Sequence variants of a nanobody against an addiction module antidote-like protein

The starting design was a 126-residue nanobody (VHH) that sat with all three complementarity-determining regions (CDRs) against a largely helical surface of its target, an addiction module antidote-like protein from Enterobacteriaceae. All structures and binding effects were computed, not measured.

Target sequence: MIGRMKNPPHPGGLIAETLEESGMSIRELAKRLDVAPSTLARLVNEQSAISAEMAIRLAAVIGGAPHLWLGMQMDYDIARAEKVVDISHLAPIDQQDTTESPAHH

Starting design: EVQLVESGGGLVQPGGSLRLSCAASGRTSSIKAMAWYRQAPGKGRELVAGILSGGYTRYADSVKGRFTISRDNAKNTLYLQMNSLRPEDTAVYYCAAVSNLWGLDGFSDPDVYAYWGQGTLVTVSS

Residues are numbered sequentially along each chain, not by an antibody scheme. In CDR1, binder K32 formed salt bridges with target E17 and E21. In CDR2, binder S53 and the backbone of G54 hydrogen-bonded to target E17, while L52 lay against target M72 and T57 against target M5. Binder Y56 rested on target P9, G71, M72 and D75, hydrogen-bonding to D75 and the G71 backbone.

In CDR3, binder L101 contacted target L14 and G63, W102 covered target A60 through G63, L104 met target L68, and D105 met target A65. Backbone hydrogen bonds joined binder L101 to target G64 and binder L104 to target A65. Each design below was made from, and compared with, the best one up to that point, called the current lead.

The first design combined G54F and Y56F in CDR2. Per the model, the pair probably enhanced recognition of the target. Position 54 exchanged its backbone hydrogen bond to target E17 for ring packing against target P9, P11, G13, L14 and M72. F56 lost the tyrosine's hydrogen bonds but stayed on target P9, M72 and D75. Binder R58 took over the polar partners, forming a salt bridge with D75 and a hydrogen bond to the G71 backbone, while binder L52 lost contact with M72. Neither change could be credited alone, and both were carried forward.

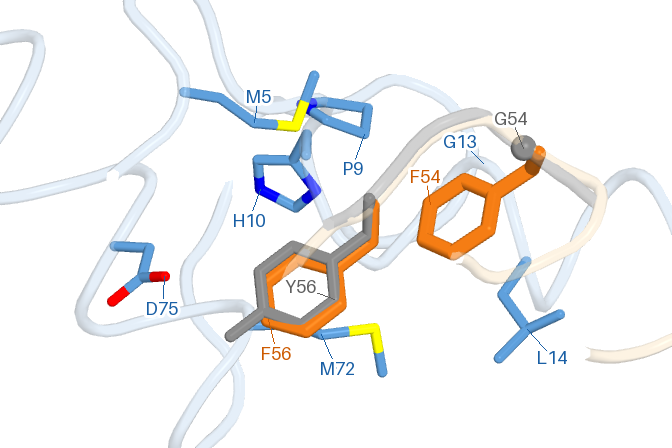
Y56F and G54F near target M5, P9, L14, M72 and D75, with old side chains in gray, new ones in orange and target residues in blue. The close-ups each come from a single predicted structure, whose polar contacts are dashed; a bond that most other predictions lack is treated as absent in the text.

For N100S with D111S, both in CDR3, the predicted effect was an increase in binding. Neither position held a stable contact with the target before or after, so the contacts did not explain the gain. An effect on loop conformation or charge was possible. This design became the current lead.

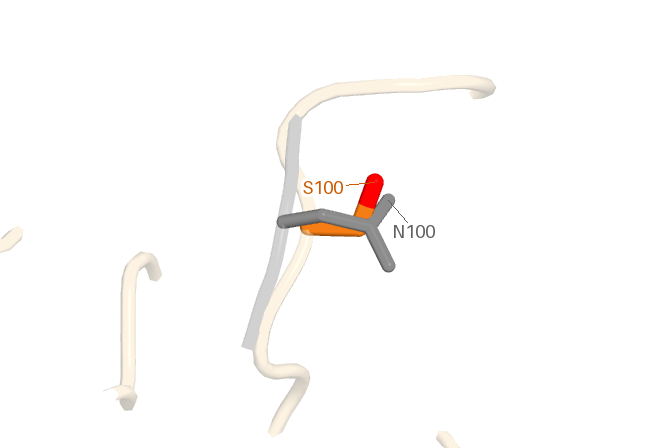
N100S, with no target residue close enough to be drawn.

With the current lead as the baseline, F56L in CDR2 and G106R in CDR3 sharply lowered predicted affinity. F56 had rested on target M72 and D75, and G106 had only grazed target L68. The variant could not be placed reliably on the target. Leucine may have been a poor substitute for the flat ring, or arginine may have disturbed a loop shape that needed glycine. Neither change was kept.

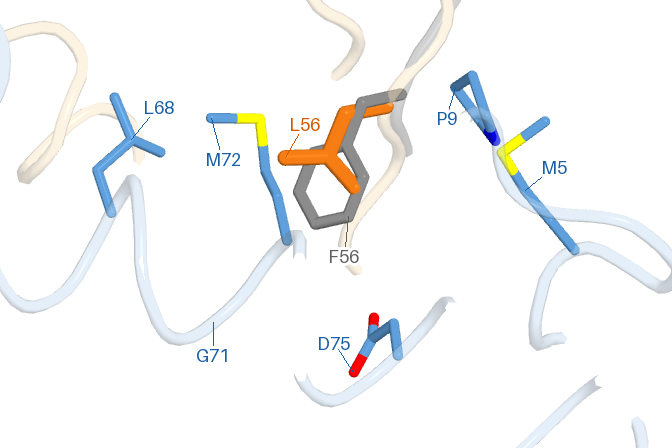
F56L laid onto the earlier design's pose, near target P9, L68, G71, M72 and D75.

Computed against the current lead, F54N in CDR2 was positive for binding. The phenylalanine had spread over target P9, P11, G13, L14 and M72, whereas asparagine touched only P9. Its neighbors gained, however: binder L52 now met target L68 and M72, and binder F56 reached L68, although R58 lost its hydrogen bond to the target G71 backbone. The smaller, polar side chain may have let the rest of CDR2 settle against the target helix. N54 joined F56, S100 and S111 in the current lead.

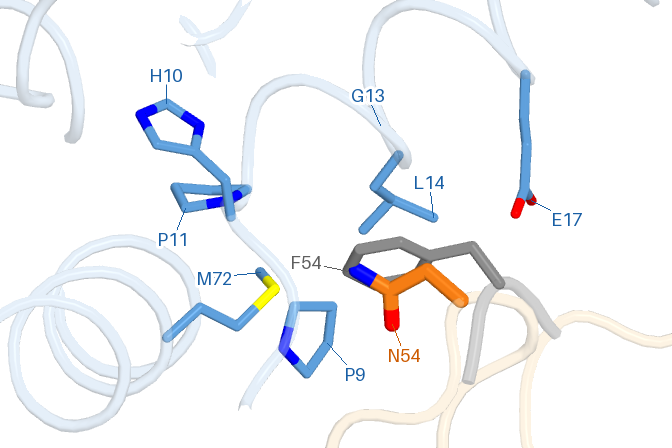
F54N near target P9, P11, G13, L14, E17 and M72.

The next design paired F56Y in CDR2 with W102L in CDR3, which according to the model probably impaired recognition. Tyrosine regained its hydrogen bond to target D75 and touched P9, but left L68 and G71. Leucine only brushed target I62 and G63, where the broad tryptophan ring had covered A60 through G63. Binder R58 also lost its salt bridge, and binder L104 its contact with target L68. Either change could have been responsible, and both were dropped.

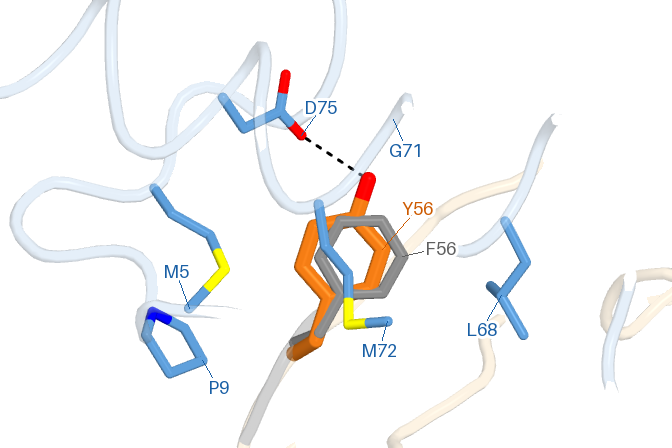
F56Y near target P9, L68, G71, M72 and D75.

For F56N in CDR2 with L101F in CDR3, the prediction was a large decrease in binding. F56 had lain across target L68, G71, M72 and D75, and L101 had fitted against target L14 and G63 while bonding to the G64 backbone. No dependable bound structure emerged. Replacing a broad nonpolar face with a small amide was one plausible cause, and extra bulk at 101 another. The current lead stood.

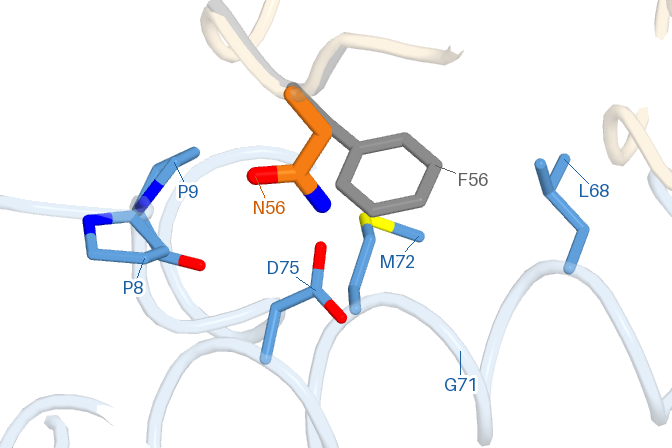
F56N laid onto the earlier design's pose, near target P9, L68, G71, M72 and D75.

Relative to the current lead, L52W and R58Y in CDR2 greatly reduced expected affinity. L52 had nestled against target L68 and M72, and R58 had paired with target D75. The variant's position on the target was uncertain, so its contacts could not be read. Tryptophan may have been too large for the leucine's space, and tyrosine lacked the charge for a salt bridge. The design was set aside.

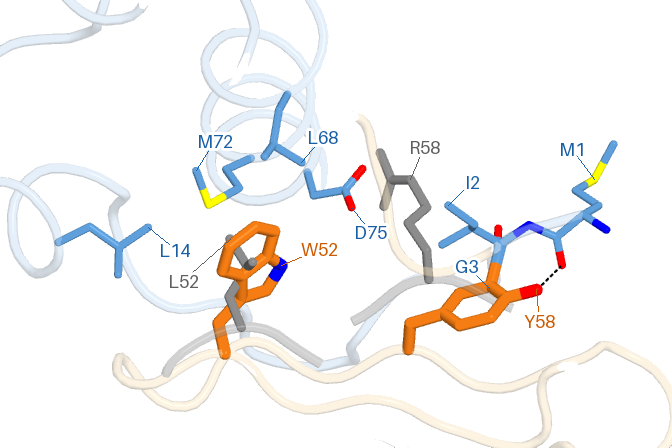
R58Y and L52W, with target residues including L14, L68, M72 and D75.

In the computed comparison with the current lead, S53Y in CDR2 plus D105M in CDR3 was strongly negative for binding. S53 had hydrogen-bonded to target E17, and D105 had sat against target A65. Both short polar side chains gave way to larger, more hydrophobic ones, and the model found no convincing way to seat the variant. Crowding at either site was possible, and neither change was retained.

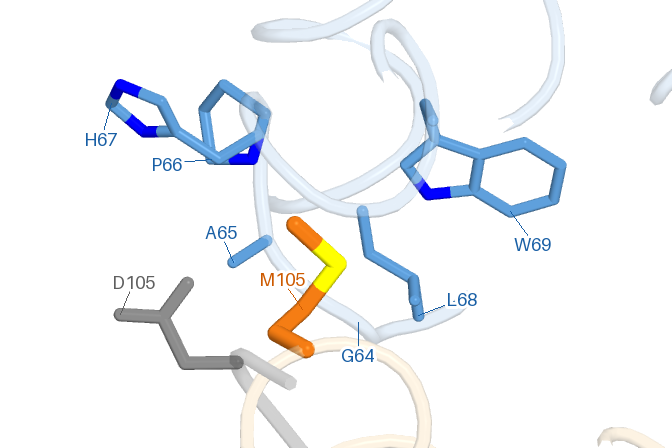
D105M laid onto the earlier design's pose, near target G64 through W69.

Per the model, N54P alone probably impaired recognition severely. Proline kept the contact with target P9 and added L14, so lost packing did not explain the result. Because proline restricts the backbone and has no amide hydrogen, it may have strained this part of CDR2. N54 stayed.

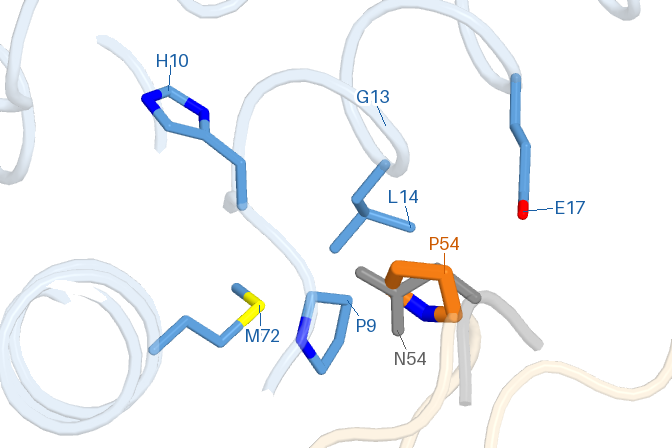
N54P near target P9, G13, L14, E17 and M72.

The predicted effect of N54L with G55W, adjacent in CDR2, was a large drop in binding. Leucine extended the contact from target P9 to G13 and L14, while tryptophan, like the glycine before it, only skimmed P9. The contacts showed no clear cause, although the large ring found little to cover and removed the glycine's backbone freedom. The current lead was unchanged.

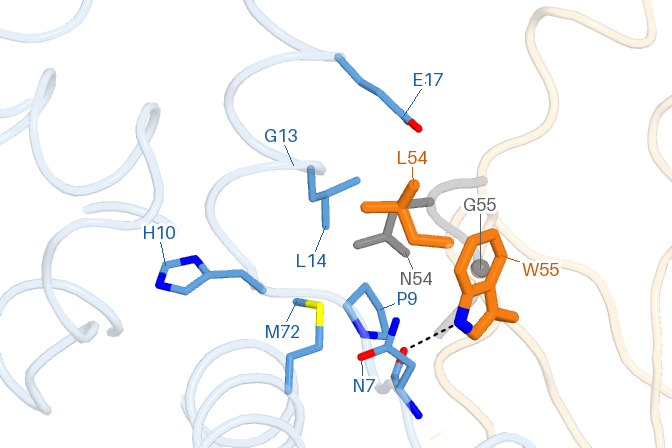
N54L and G55W near target N7, P9, G13, L14 and M72.

Taking the current lead as the baseline, D105Y in CDR3 steeply lowered modelled affinity. The aspartate had rested on target A65, and with tyrosine there was no trustworthy model of the complex. As an isolated change, this suggested that the position needed the aspartate's small size, its charge or both, consistent with the earlier design containing D105M. D105 was retained.

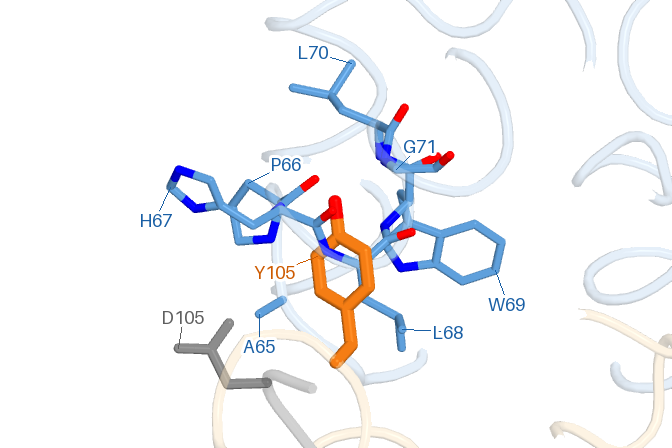
D105Y laid onto the earlier design's pose, near target A65 through G71.

Computed against the current lead, L101T in CDR3 was strongly unfavorable for binding. Threonine preserved the contact with target G63 and the backbone bond to G64, and added a hydrogen bond to the target I62 backbone, but it no longer reached target L14. The nonpolar contact with L14 therefore appeared to matter more than the new polar bond. The change was discarded.

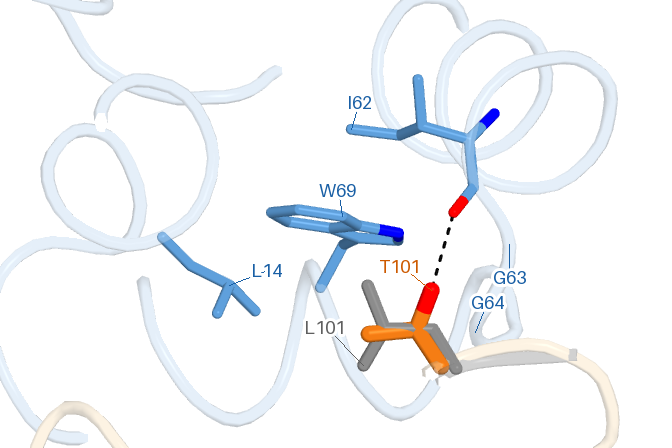
L101T near target L14, I62, G63, G64 and W69.

According to the model, V98T and D109N in CDR3 probably left recognition of the target intact. Neither position engaged the target steadily in either design, and both replacements were close in size and shape to the originals, which may explain the tolerance. The current lead was kept.

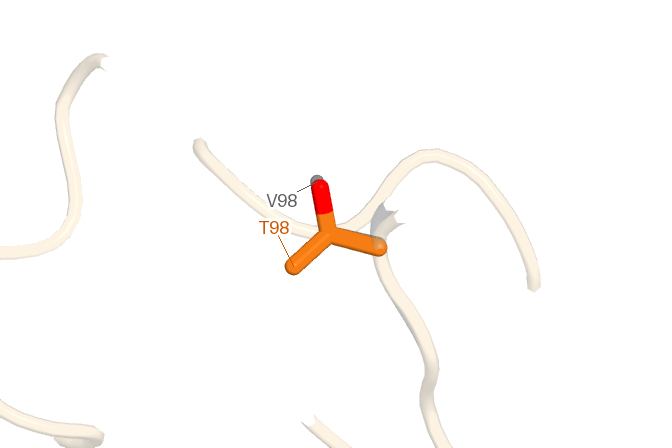
V98T, with no target residue near enough to be shown.

For S53N in CDR2 with L104W in CDR3, the computed result was a large decrease in binding. Asparagine scarcely touched target E17, to which serine had hydrogen-bonded. Tryptophan still met target L68, but the backbone bond to target A65 disappeared, as did the contact between binder D105 and A65. Both loops thus lost a polar anchor, and the cost could not be divided between them. Neither change went forward.

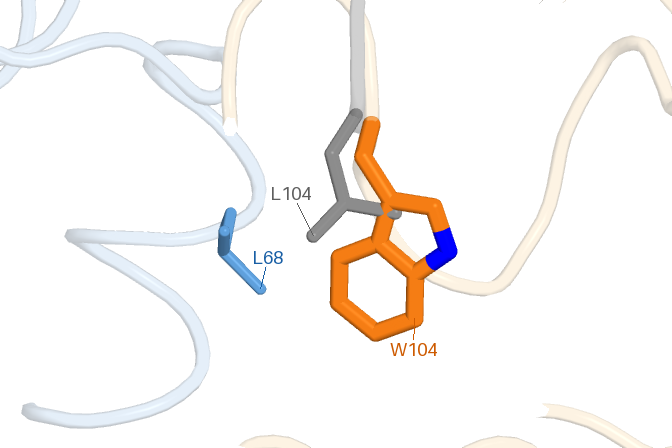
L104W beside target L68.

Compared with the current lead, S53T and R58L in CDR2 greatly lowered predicted affinity. Threonine maintained the hydrogen bond to target E17. Leucine gave up the salt bridge to target D75 and found no steady partner, and binder L104 came away from target L68. The missing charge pair was the more visible explanation, but a cost from threonine's extra methyl group could not be excluded. The design was not adopted.

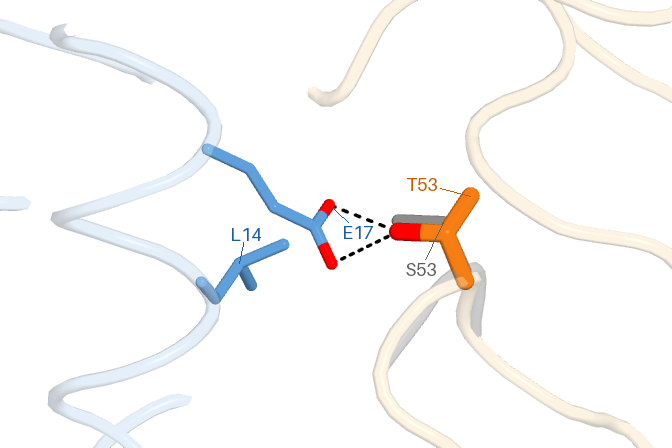
S53T near target L14 and E17.

The computed outcome of S29T in CDR1, against the current lead, was essentially flat for binding. Serine had made only glancing contact with target E21, and threonine made no lasting contact, suggesting that this edge position contributed little. S29 remained.

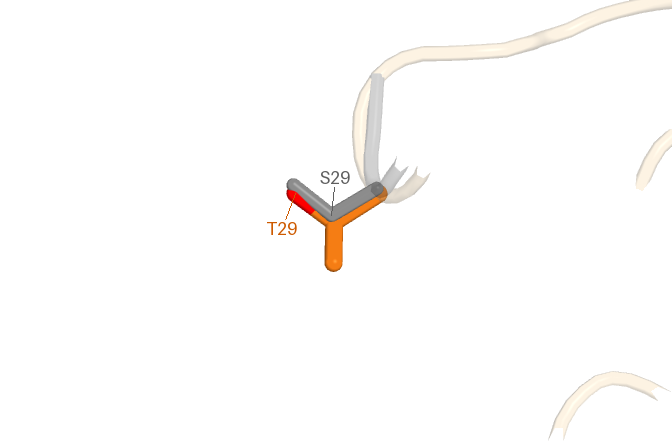
S29T, with no target residue close enough to appear.

Per the model, L52H in CDR2 probably caused a large loss of recognition. The leucine had lain against target L68 and M72, and the histidine variant could not be positioned with confidence. A rigid, polar ring was likely a poor match for those nonpolar side chains. The current lead kept L52.

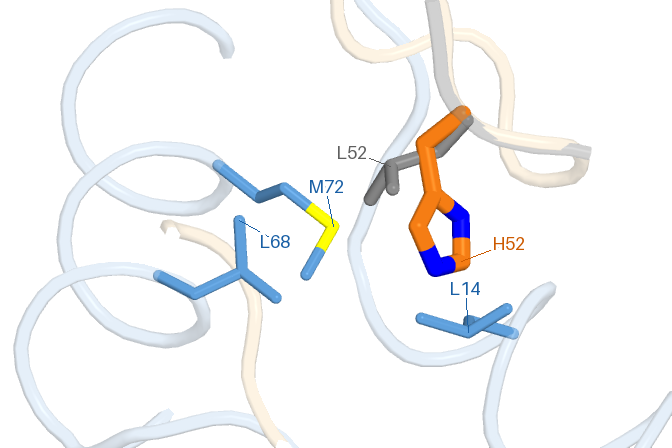
L52H laid onto the earlier design's pose, near target L14, L68 and M72.

For N54L in CDR2 with L101F in CDR3, the predicted effect was a large decrease in binding. L54 again added target G13 and L14 to the P9 contact, and F101 kept the original leucine's contacts with target L14, G63 and G64. Elsewhere, binder K32 lost its salt bridge to target E17, and binder W102 lost target A60. With both new side chains meeting L14, crowding may have shifted the binder. Both changes were rejected.

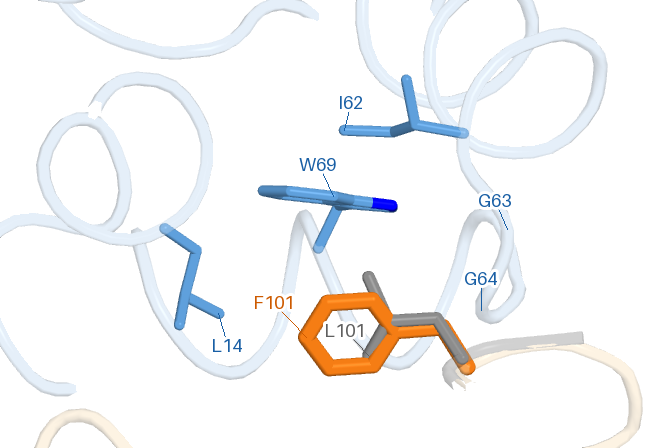
L101F near target L14, I62, G63, G64 and W69.

The best design overall was the one produced by F54N, which differed from the start by G54N, Y56F, N100S and D111S. It was predicted to bind far better than the starting design, and its interface was modelled with confidence.

Final design: EVQLVESGGGLVQPGGSLRLSCAASGRTSSIKAMAWYRQAPGKGRELVAGILSNGFTRYADSVKGRFTISRDNAKNTLYLQMNSLRPEDTAVYYCAAVSSLWGLDGFSDPSVYAYWGQGTLVTVSS

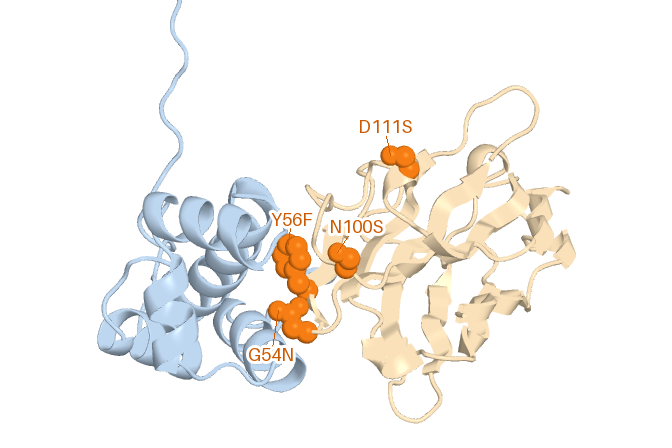
The whole final complex, with the target in pale blue, the binder in pale orange and side chains that differ from the start as orange spheres.

Taken together, the predictions favored a binder with well-fitted nonpolar side chains supported by specific polar contacts. In CDR2, this meant leucine at 52 against target L68 and M72, and phenylalanine at 56 across target L68, G71, M72 and D75. In CDR3, it meant leucine at 101 reaching target L14, tryptophan at 102 over target A60 through G63, and leucine at 104 on target L68, with backbone bonds to target G64 and A65. The polar support came from binder K32 with target E17 and E21, binder S53 with E17, and binder R58 with target D75. Short polar residues were preferred at 54 (asparagine) and 105 (aspartate), and serines at 100 and 111 helped as a pair without steady target contact.

The predictions most clearly disfavored histidine at 52, proline at 54, threonine at 101 and tyrosine at 105, each tested alone. Paired changes also argued, less directly, against removing the rings at 56 and 102 or the charge at 58, and against added bulk at 52, 53, 55, 101, 104 or 106. More contact at a single position was a poor guide to predicted binding, and the favored side chains were those that also left their neighbors well seated on the target.